Biochemist: The target is an ABC transporter permease from Sphingobacterium: MLMVDYIVEISQGHVICEYTIESDCVFLADNALQEVGLIEHMAQTCSSIVGQNYYTADYDPEIDERVIGFISAIKSISIACLPDKGECIRTTASLVSQFEGVGYTICTMSVIAEVQGNKIAEAEINLFLQEREF

The starting minibinder is: GKAELTYKTTEEDIKKQAEFLEKQLEKNPGKRKKYNKYAKRFLERVKKNPGLVPPMTITVTAEGETKEELEERLEKRLPYLSVGLILLLFFN

Here is the predicted structure of the unmutated complex.
């Protein structure tokens, strides 16, 4: 289930995504996107920055480095309001810090979700990236 | 008012998430056959051993709701909270 329509801007340290809430969204209730859906969308925005580095068009899981990404924590998420069906969420995820350990990396992401330029939510999310011996 | 909820995913949650993603992959396979094969194999392993996936701790703060209302919505929607597993699977 994909909750990102467009990657508007992407770089090594930041990504901006857009998502319009459609009537068939499974997280829709009372004409509004529920908290779990907003969390899912914001976290998927973070995932886009990982995909650019590890799962490009020339990535081959049989030959290339095998990396698994998990969301290890949503350390905080503050939701000011829930967006309504038909509204477009613009979400910016920025890399705040990165720690490289033996065989793993932890990325800390700062995420802001906006509707019509107004912040509706913000979060701090940890990504755990591990080389896998599958 | 302001409501706060902290939730930690369980192995049962992770198993349900893997089952959900497997169904979504069957309905909407990615364009790259190697990724589809890899994703299916990974999800099968997670279904059999959910302990392979680290638990996720989520702290949510929401204005204008009671804690009971927030808990009810999170409980009803937890099978669809899939972000811990999908970094690999949905961007192929």
């Amino acid at each position: 289930m994909l909750m990102v329509d467009y990657i508007v801007e992407i770089s090594q340290g930041h990504v901006i995504c857009e998502y319009t809430i459609e009537s068939d969204c499974v997280f829709l209730a009372d004409n509004a996107l529920q908290e779990v859906g907003l969390i899912e969308h914001m976290a998927q925005t973070c995932s886009s920055i990982v995909g650019q580095n590890y799962y490009t068009a020339d990535y081959d899981p049989e030959i290339d480095e095998r990396v698994i990404g998990f969301i290890s924590a949503i350390k905080s998420i503050s939701i000011a309001c829930l967006p309504d069906k038909g509204e477009c969420i613009r979400t910016t995820a920025s890399l705040v810090s990165q720690f490289e350990g033996v065989g793993y990396t932890i990325c800390t992401m700062s995420v802001i979700a906006e509707v019509q330029g107004n912040k509706i939510a913000e979060a701090e999310i940890n990504l755990f990236l591990q080389e896998r011996e599958f | 008012g302001k409501a706060e909820l902290t939730y930690k995913t369980t192995e049962e949650d992770i198993k349900k998430q893997a089952e959900f993603l497997e169904k979504q992959l069957e309905k909407n396979p990615g364009k790259r056959k190697k990724y589809n094969k890899y994703a299916k194999r990974f999800l099968e392993r997670v279904k059999k051993n959910p302990g392979l996936v680290p638990p996720m701790t989520i702290t949510v703060t929401a204005e204008g709701e009671t804690k009971e209302e927030l808990e009810e919505r999170l409980e009803k929607r937890l099978p669809y909270l899939s972000v811990g597993l999908i970094l690999l699977l949905f961007f192929n």

Structural biologist: Every structure and every effect on binding here is a computed prediction, not a measurement.

Biochemist: Give me a call on the binder mutation p.Arg32Lys: keep, cut, or indifferent?

Structural biologist: Indifferent; predicted binding is flat, so the starting design remains our reference. Binder Arg32, in a loop, only grazes target Thr56 and Ala57. Lysine keeps the charge and makes no lasting contact, so there seems little to lose.

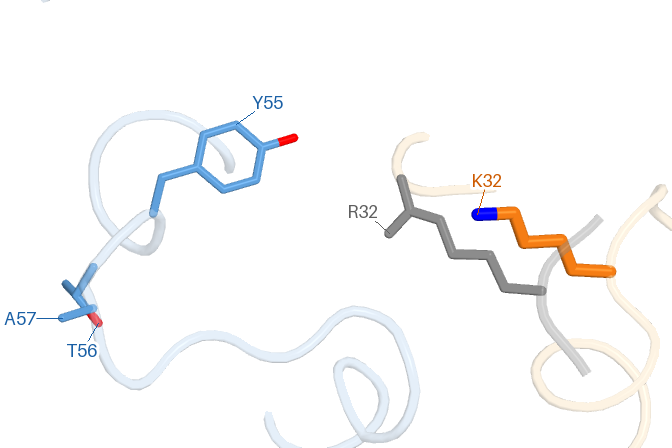
Binder p.Arg32Lys near target Tyr55, Thr56 and Ala57, with the old side chain gray, the new one orange and target residues blue. Each close-up shows one of several predicted models, with close polar atoms joined by dashes; the text counts only contacts that most of the models share.

Biochemist: Quick sanity check on p.Arg41Trp: gain, loss, or wash?

Structural biologist: A predicted wash. Arg41, in the binder's second helix, has no steady partner in the reference. The mutant's placement is uncertain, so I can't say what tryptophan touches.

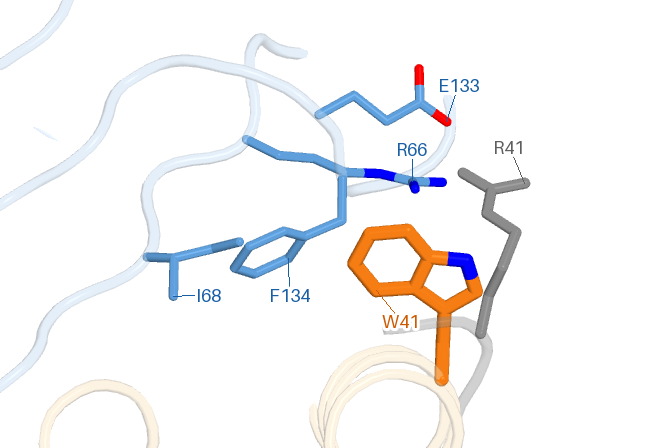
Binder p.Arg41Trp with target Arg66, Ile68, Glu133 and Phe134.

Biochemist: What happens to binding in the p.Val83His mutant?

Structural biologist: It's predicted to stay put. Binder loop residue Val83 lies against target Glu40, Ala43 and Ile71, and its backbone hydrogen-bonds to Glu40. Histidine could preserve a backbone bond, but there's no reliable geometry to confirm that.

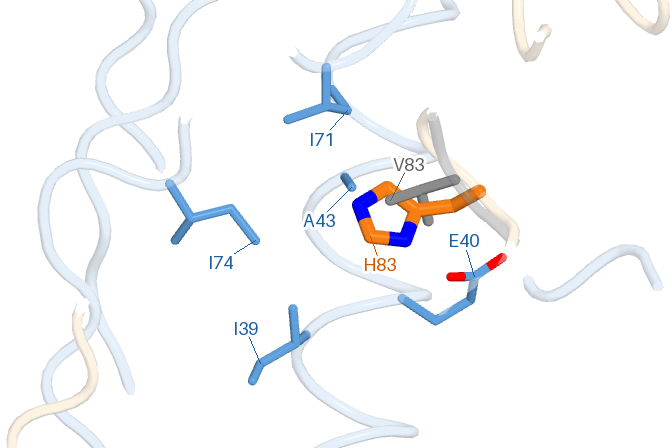
Binder p.Val83His with target Glu40, Ala43 and Ile71.

Biochemist: Does the p.Tyr35Leu mutant still hold onto the target as well as before?

Structural biologist: Yes, and even better in the prediction, so it becomes the reference. In the binder's second helix, Tyr35 touches target Tyr59 and Pro61 and hydrogen-bonds to the Tyr59 backbone. Leucine gives up that bond and nestles against target Tyr55 and Tyr59, while binder Arg32 gains a hydrogen bond to the Tyr55 backbone. The smaller hydrophobic side chain may fit these rings better.

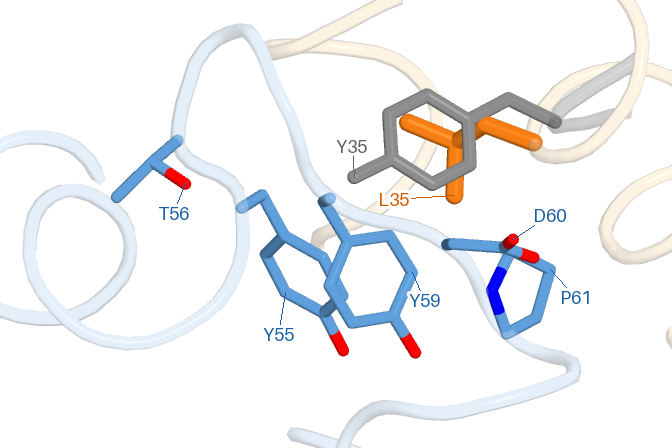
Binder p.Tyr35Leu with target Tyr55, Tyr59 and Pro61.

Biochemist: Your call on p.Arg32Trp: keep, cut, or indifferent?

Structural biologist: Cut; predicted binding worsens. Binder Arg32 now hydrogen-bonds to the backbone of target Tyr55 and Thr56 and touches Ala57. A rigid indole probably can't reproduce those bonds, though the mutant's arrangement is unclear.

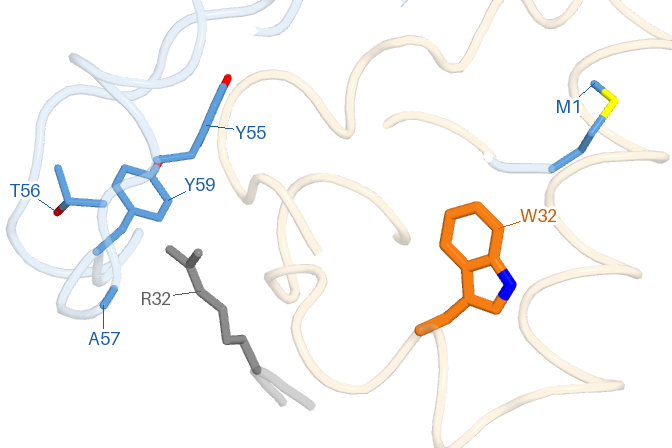
Binder p.Arg32Trp laid onto the reference pose, with target Tyr55, Thr56 and Ala57.

Biochemist: Is p.Val83Ile a gain, a loss, or a wash?

Structural biologist: A wash, as computed. In this reference, binder Val83 only brushes target Ile71, and isoleucine finds no steady partner. Its extra carbon apparently adds nothing.

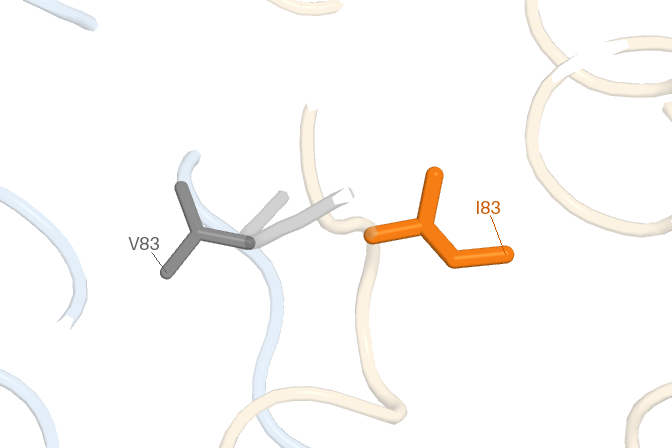
Binder p.Val83Ile, with the old binder laid onto the new pose and no target residue close enough to draw.

Biochemist: What happens to binding with p.Lys34Leu?

Structural biologist: It's predicted to fall sharply. Lys34, in the binder's second helix, rests against target Asp60 and Pro61 and forms a salt bridge with Asp60. Leucine can't pair with that carboxylate, a plausible cause, although this mutant has no dependable pose.

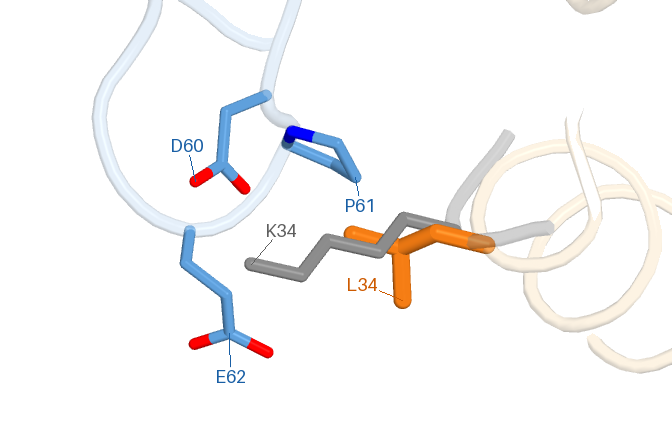
Binder p.Lys34Leu laid onto the reference pose, with target Asp60, Pro61 and Glu62.

Biochemist: Does p.Lys34Asp hold on as well as the reference?

Structural biologist: No, it's expected to hold on less well. Aspartate also forfeits the bridge to target Asp60 and could repel it. With its placement uncertain, contacts don't explain why it suffers less than leucine.

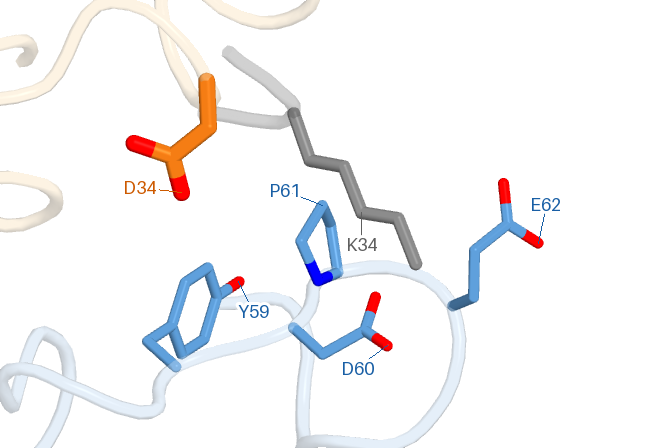
Binder p.Lys34Asp laid onto the reference pose, with target Tyr59, Asp60, Pro61 and Glu62.

Biochemist: Keep, cut, or indifferent on p.Lys34Tyr?

Structural biologist: Cut; modelled binding worsens. Tyrosine makes no stable contact, the binder shifts, and its Arg32 and Leu35 lose hold of target Tyr55. All three replacements remove the positive charge, which suggests the salt bridge matters.

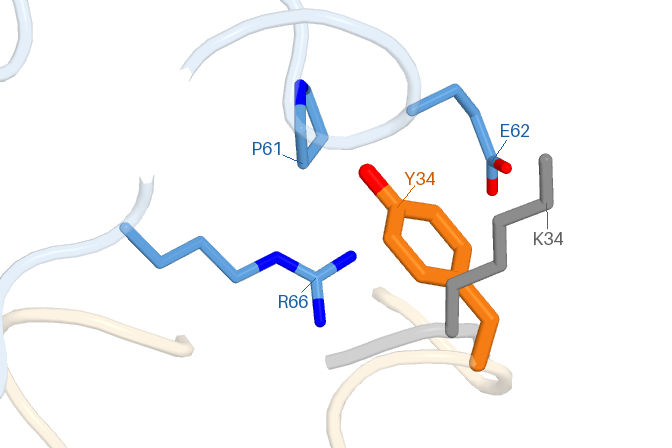
Binder p.Lys34Tyr, with the old binder laid onto the new pose, near target Pro61, Glu62 and Arg66.

Biochemist: Quick check on p.Glu65Val: gain, loss, or wash?

Structural biologist: A large predicted gain, and it joins Leu35 in the reference. Binder Glu65 sits in a loop close to target Glu35, putting two negative charges together. Valine hardly reaches Glu35, so the benefit probably comes from relieving repulsion.

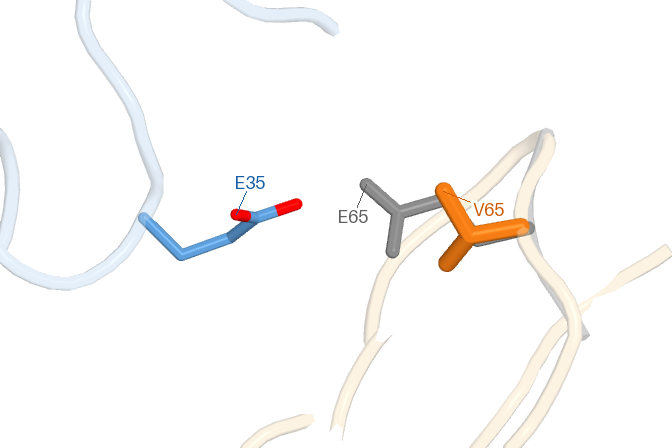
Binder p.Glu65Val with target Glu35.

Biochemist: What happens to binding in the p.Leu87Asp mutant?

Structural biologist: It's predicted to go down. Binder loop residue Leu87 lies against target Ser47, Tyr55 and Gly69. Aspartate instead touches target Gln44 and approaches Glu40, while binder Phe42 loses target Ile68 and Phe70. Trading nonpolar packing for a like-charge encounter is the likely cost.

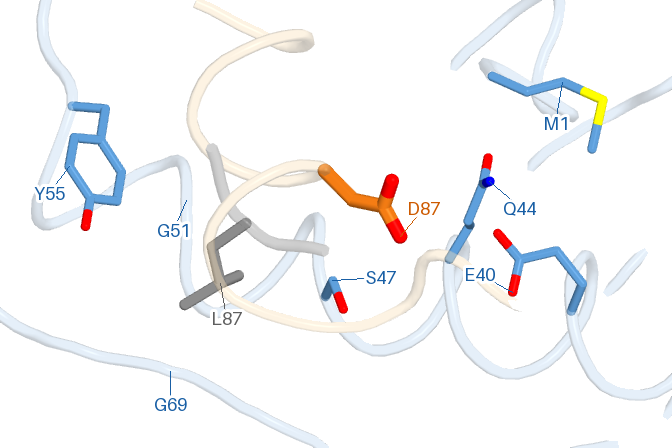
Binder p.Leu87Asp with target Glu40, Gln44, Ser47, Tyr55 and Gly69.

Biochemist: Does p.Phe42Gly still hold the target as well?

Structural biologist: No, its predicted hold is far weaker. From the binder's second helix, Phe42 reaches a hydrophobic patch of target Ile68, Phe70 and Phe134. Glycine leaves it uncovered, the binder shifts, and its Ser82 loses a backbone hydrogen bond to target Glu40. Glycine may also destabilize the helix.

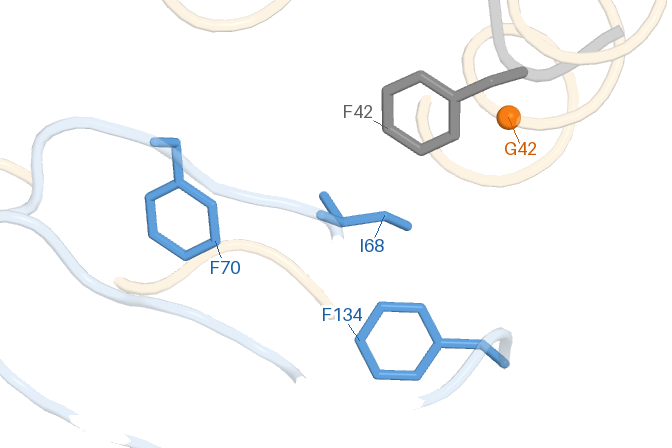
Binder p.Phe42Gly with target Ile68, Phe70 and Phe134.

Biochemist: Give me a call on p.Tyr80Trp: keep, cut, or indifferent?

Structural biologist: Cut; computed binding worsens. Tyr80, in the binder's third helix, meets target Val26 and Phe27, and so does tryptophan. The contacts don't account for the drop.

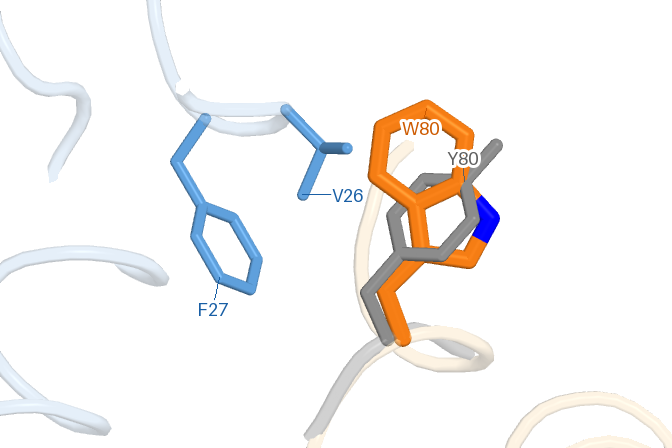
Binder p.Tyr80Trp with target Val26 and Phe27.

Biochemist: Gain, loss, or wash for p.Arg77Phe?

Structural biologist: A predicted gain, making this mutant the reference. Arg77, in the binder's third helix, touches target Phe27, Gln34 and Val36. Phenylalanine keeps those and adds Ala29, and this largely nonpolar patch probably suits a ring better than a charge. Elsewhere, binder Val83 and Leu87 gain backbone hydrogen bonds to target Ile71 and Gly69, respectively, though binder Phe42 loses target Ile68 and Phe70.

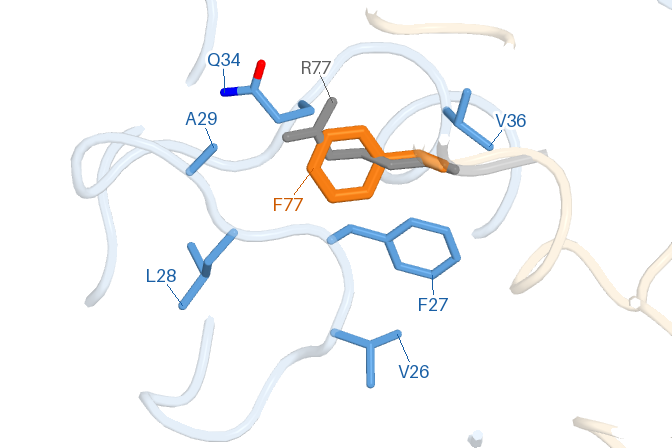
Binder p.Arg77Phe with target Phe27, Ala29, Gln34 and Val36.

Biochemist: What does p.Phe91Arg do to binding?

Structural biologist: It's expected to stay put, so the reference stands. Binder loop residue Phe91 lies against target Ser47, Gly51 and Tyr55. Arginine still touches the latter two and hydrogen-bonds to their backbones, perhaps offsetting the lost ring.

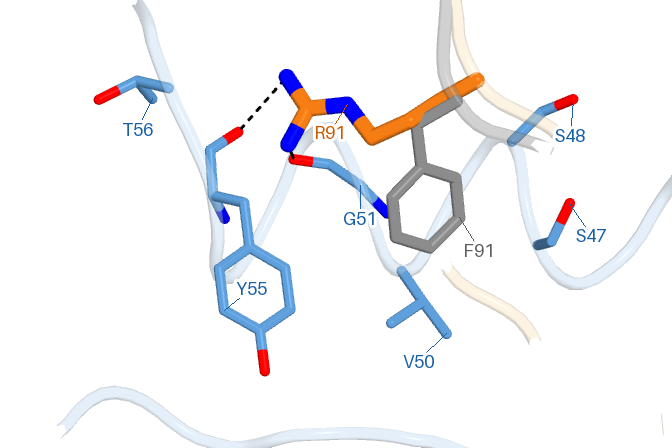
Binder p.Phe91Arg with target Ser47, Gly51 and Tyr55.

Biochemist: Does the p.Ile58Ala mutant hold on as well as before?

Structural biologist: Yes, just as well by prediction, leaving the reference unchanged. Ile58, in the binder's second strand, touches target Ile74, as does alanine. This strand pairs with the target through its backbone, which may make side-chain size less important here.

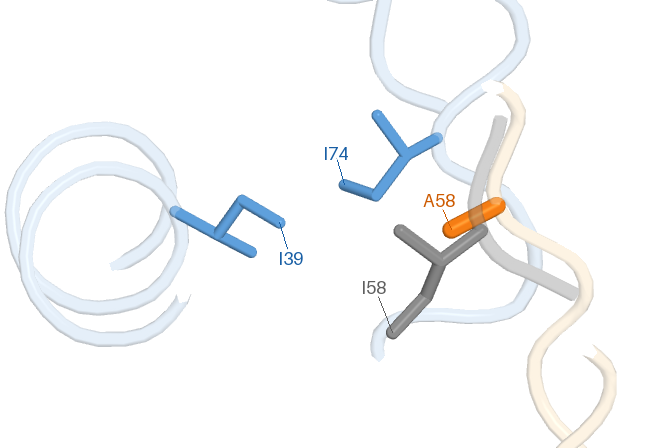
Binder p.Ile58Ala with target Ile39 and Ile74.

Biochemist: Which design comes out best overall?

Structural biologist: The one carrying p.Tyr35Leu, p.Glu65Val and p.Arg77Phe. Its predicted binding is far better than the start's, and its interface is modelled with confidence.

Its sequence is: GKAELTYKTTEEDIKKQAEFLEKQLEKNPGKRKKLNKYAKRFLERVKKNPGLVPPMTITVTAEGVTKEELEERLEKFLPYLSVGLILLLFFN

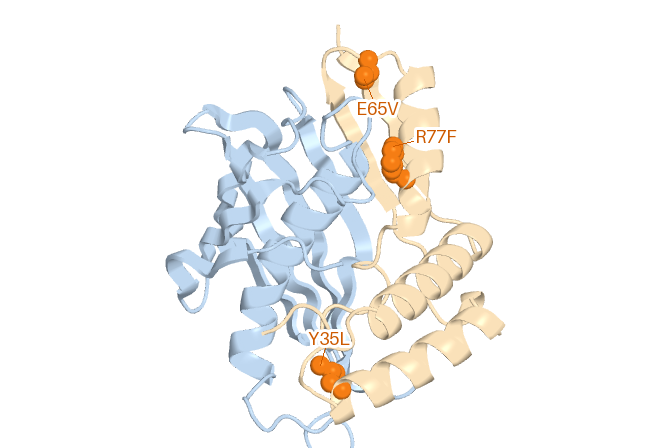
The whole final complex, with the target pale blue, the binder pale orange and the side chains changed by p.Tyr35Leu, p.Glu65Val and p.Arg77Phe as orange spheres.

Biochemist: So what does this target want from a binder?

Structural biologist: The predictions favor a positive charge at binder position 34, facing target Asp60, and a neutral residue such as valine at binder 65, near target Glu35. They also favor hydrophobic side chains: binder Leu35 against target Tyr59, binder Phe42 against target Phe134, binder Phe77 against target Phe27 and Val36, and binder Leu87 beside target Gly69 and Phe70.

The modelled interface also rests on backbone pairing of binder Thr57, Thr59, Thr61 and Glu63 with target Ile74, Ile77 and Ile79, and on hydrogen bonds from binder Ser82 and Val83 to target Glu40, though no mutant isolates those bonds. Binder positions 41, 58, 83 and 91 tolerate the replacements tried without improving.

On the binder, the predictions argue against acidic residues near target Glu35 or Glu40, replacing Lys34, stripping Phe42 down to glycine, and tryptophan at 32 or 80. They favor matching the target's charges and fitting its nonpolar patches over simply adding bulk.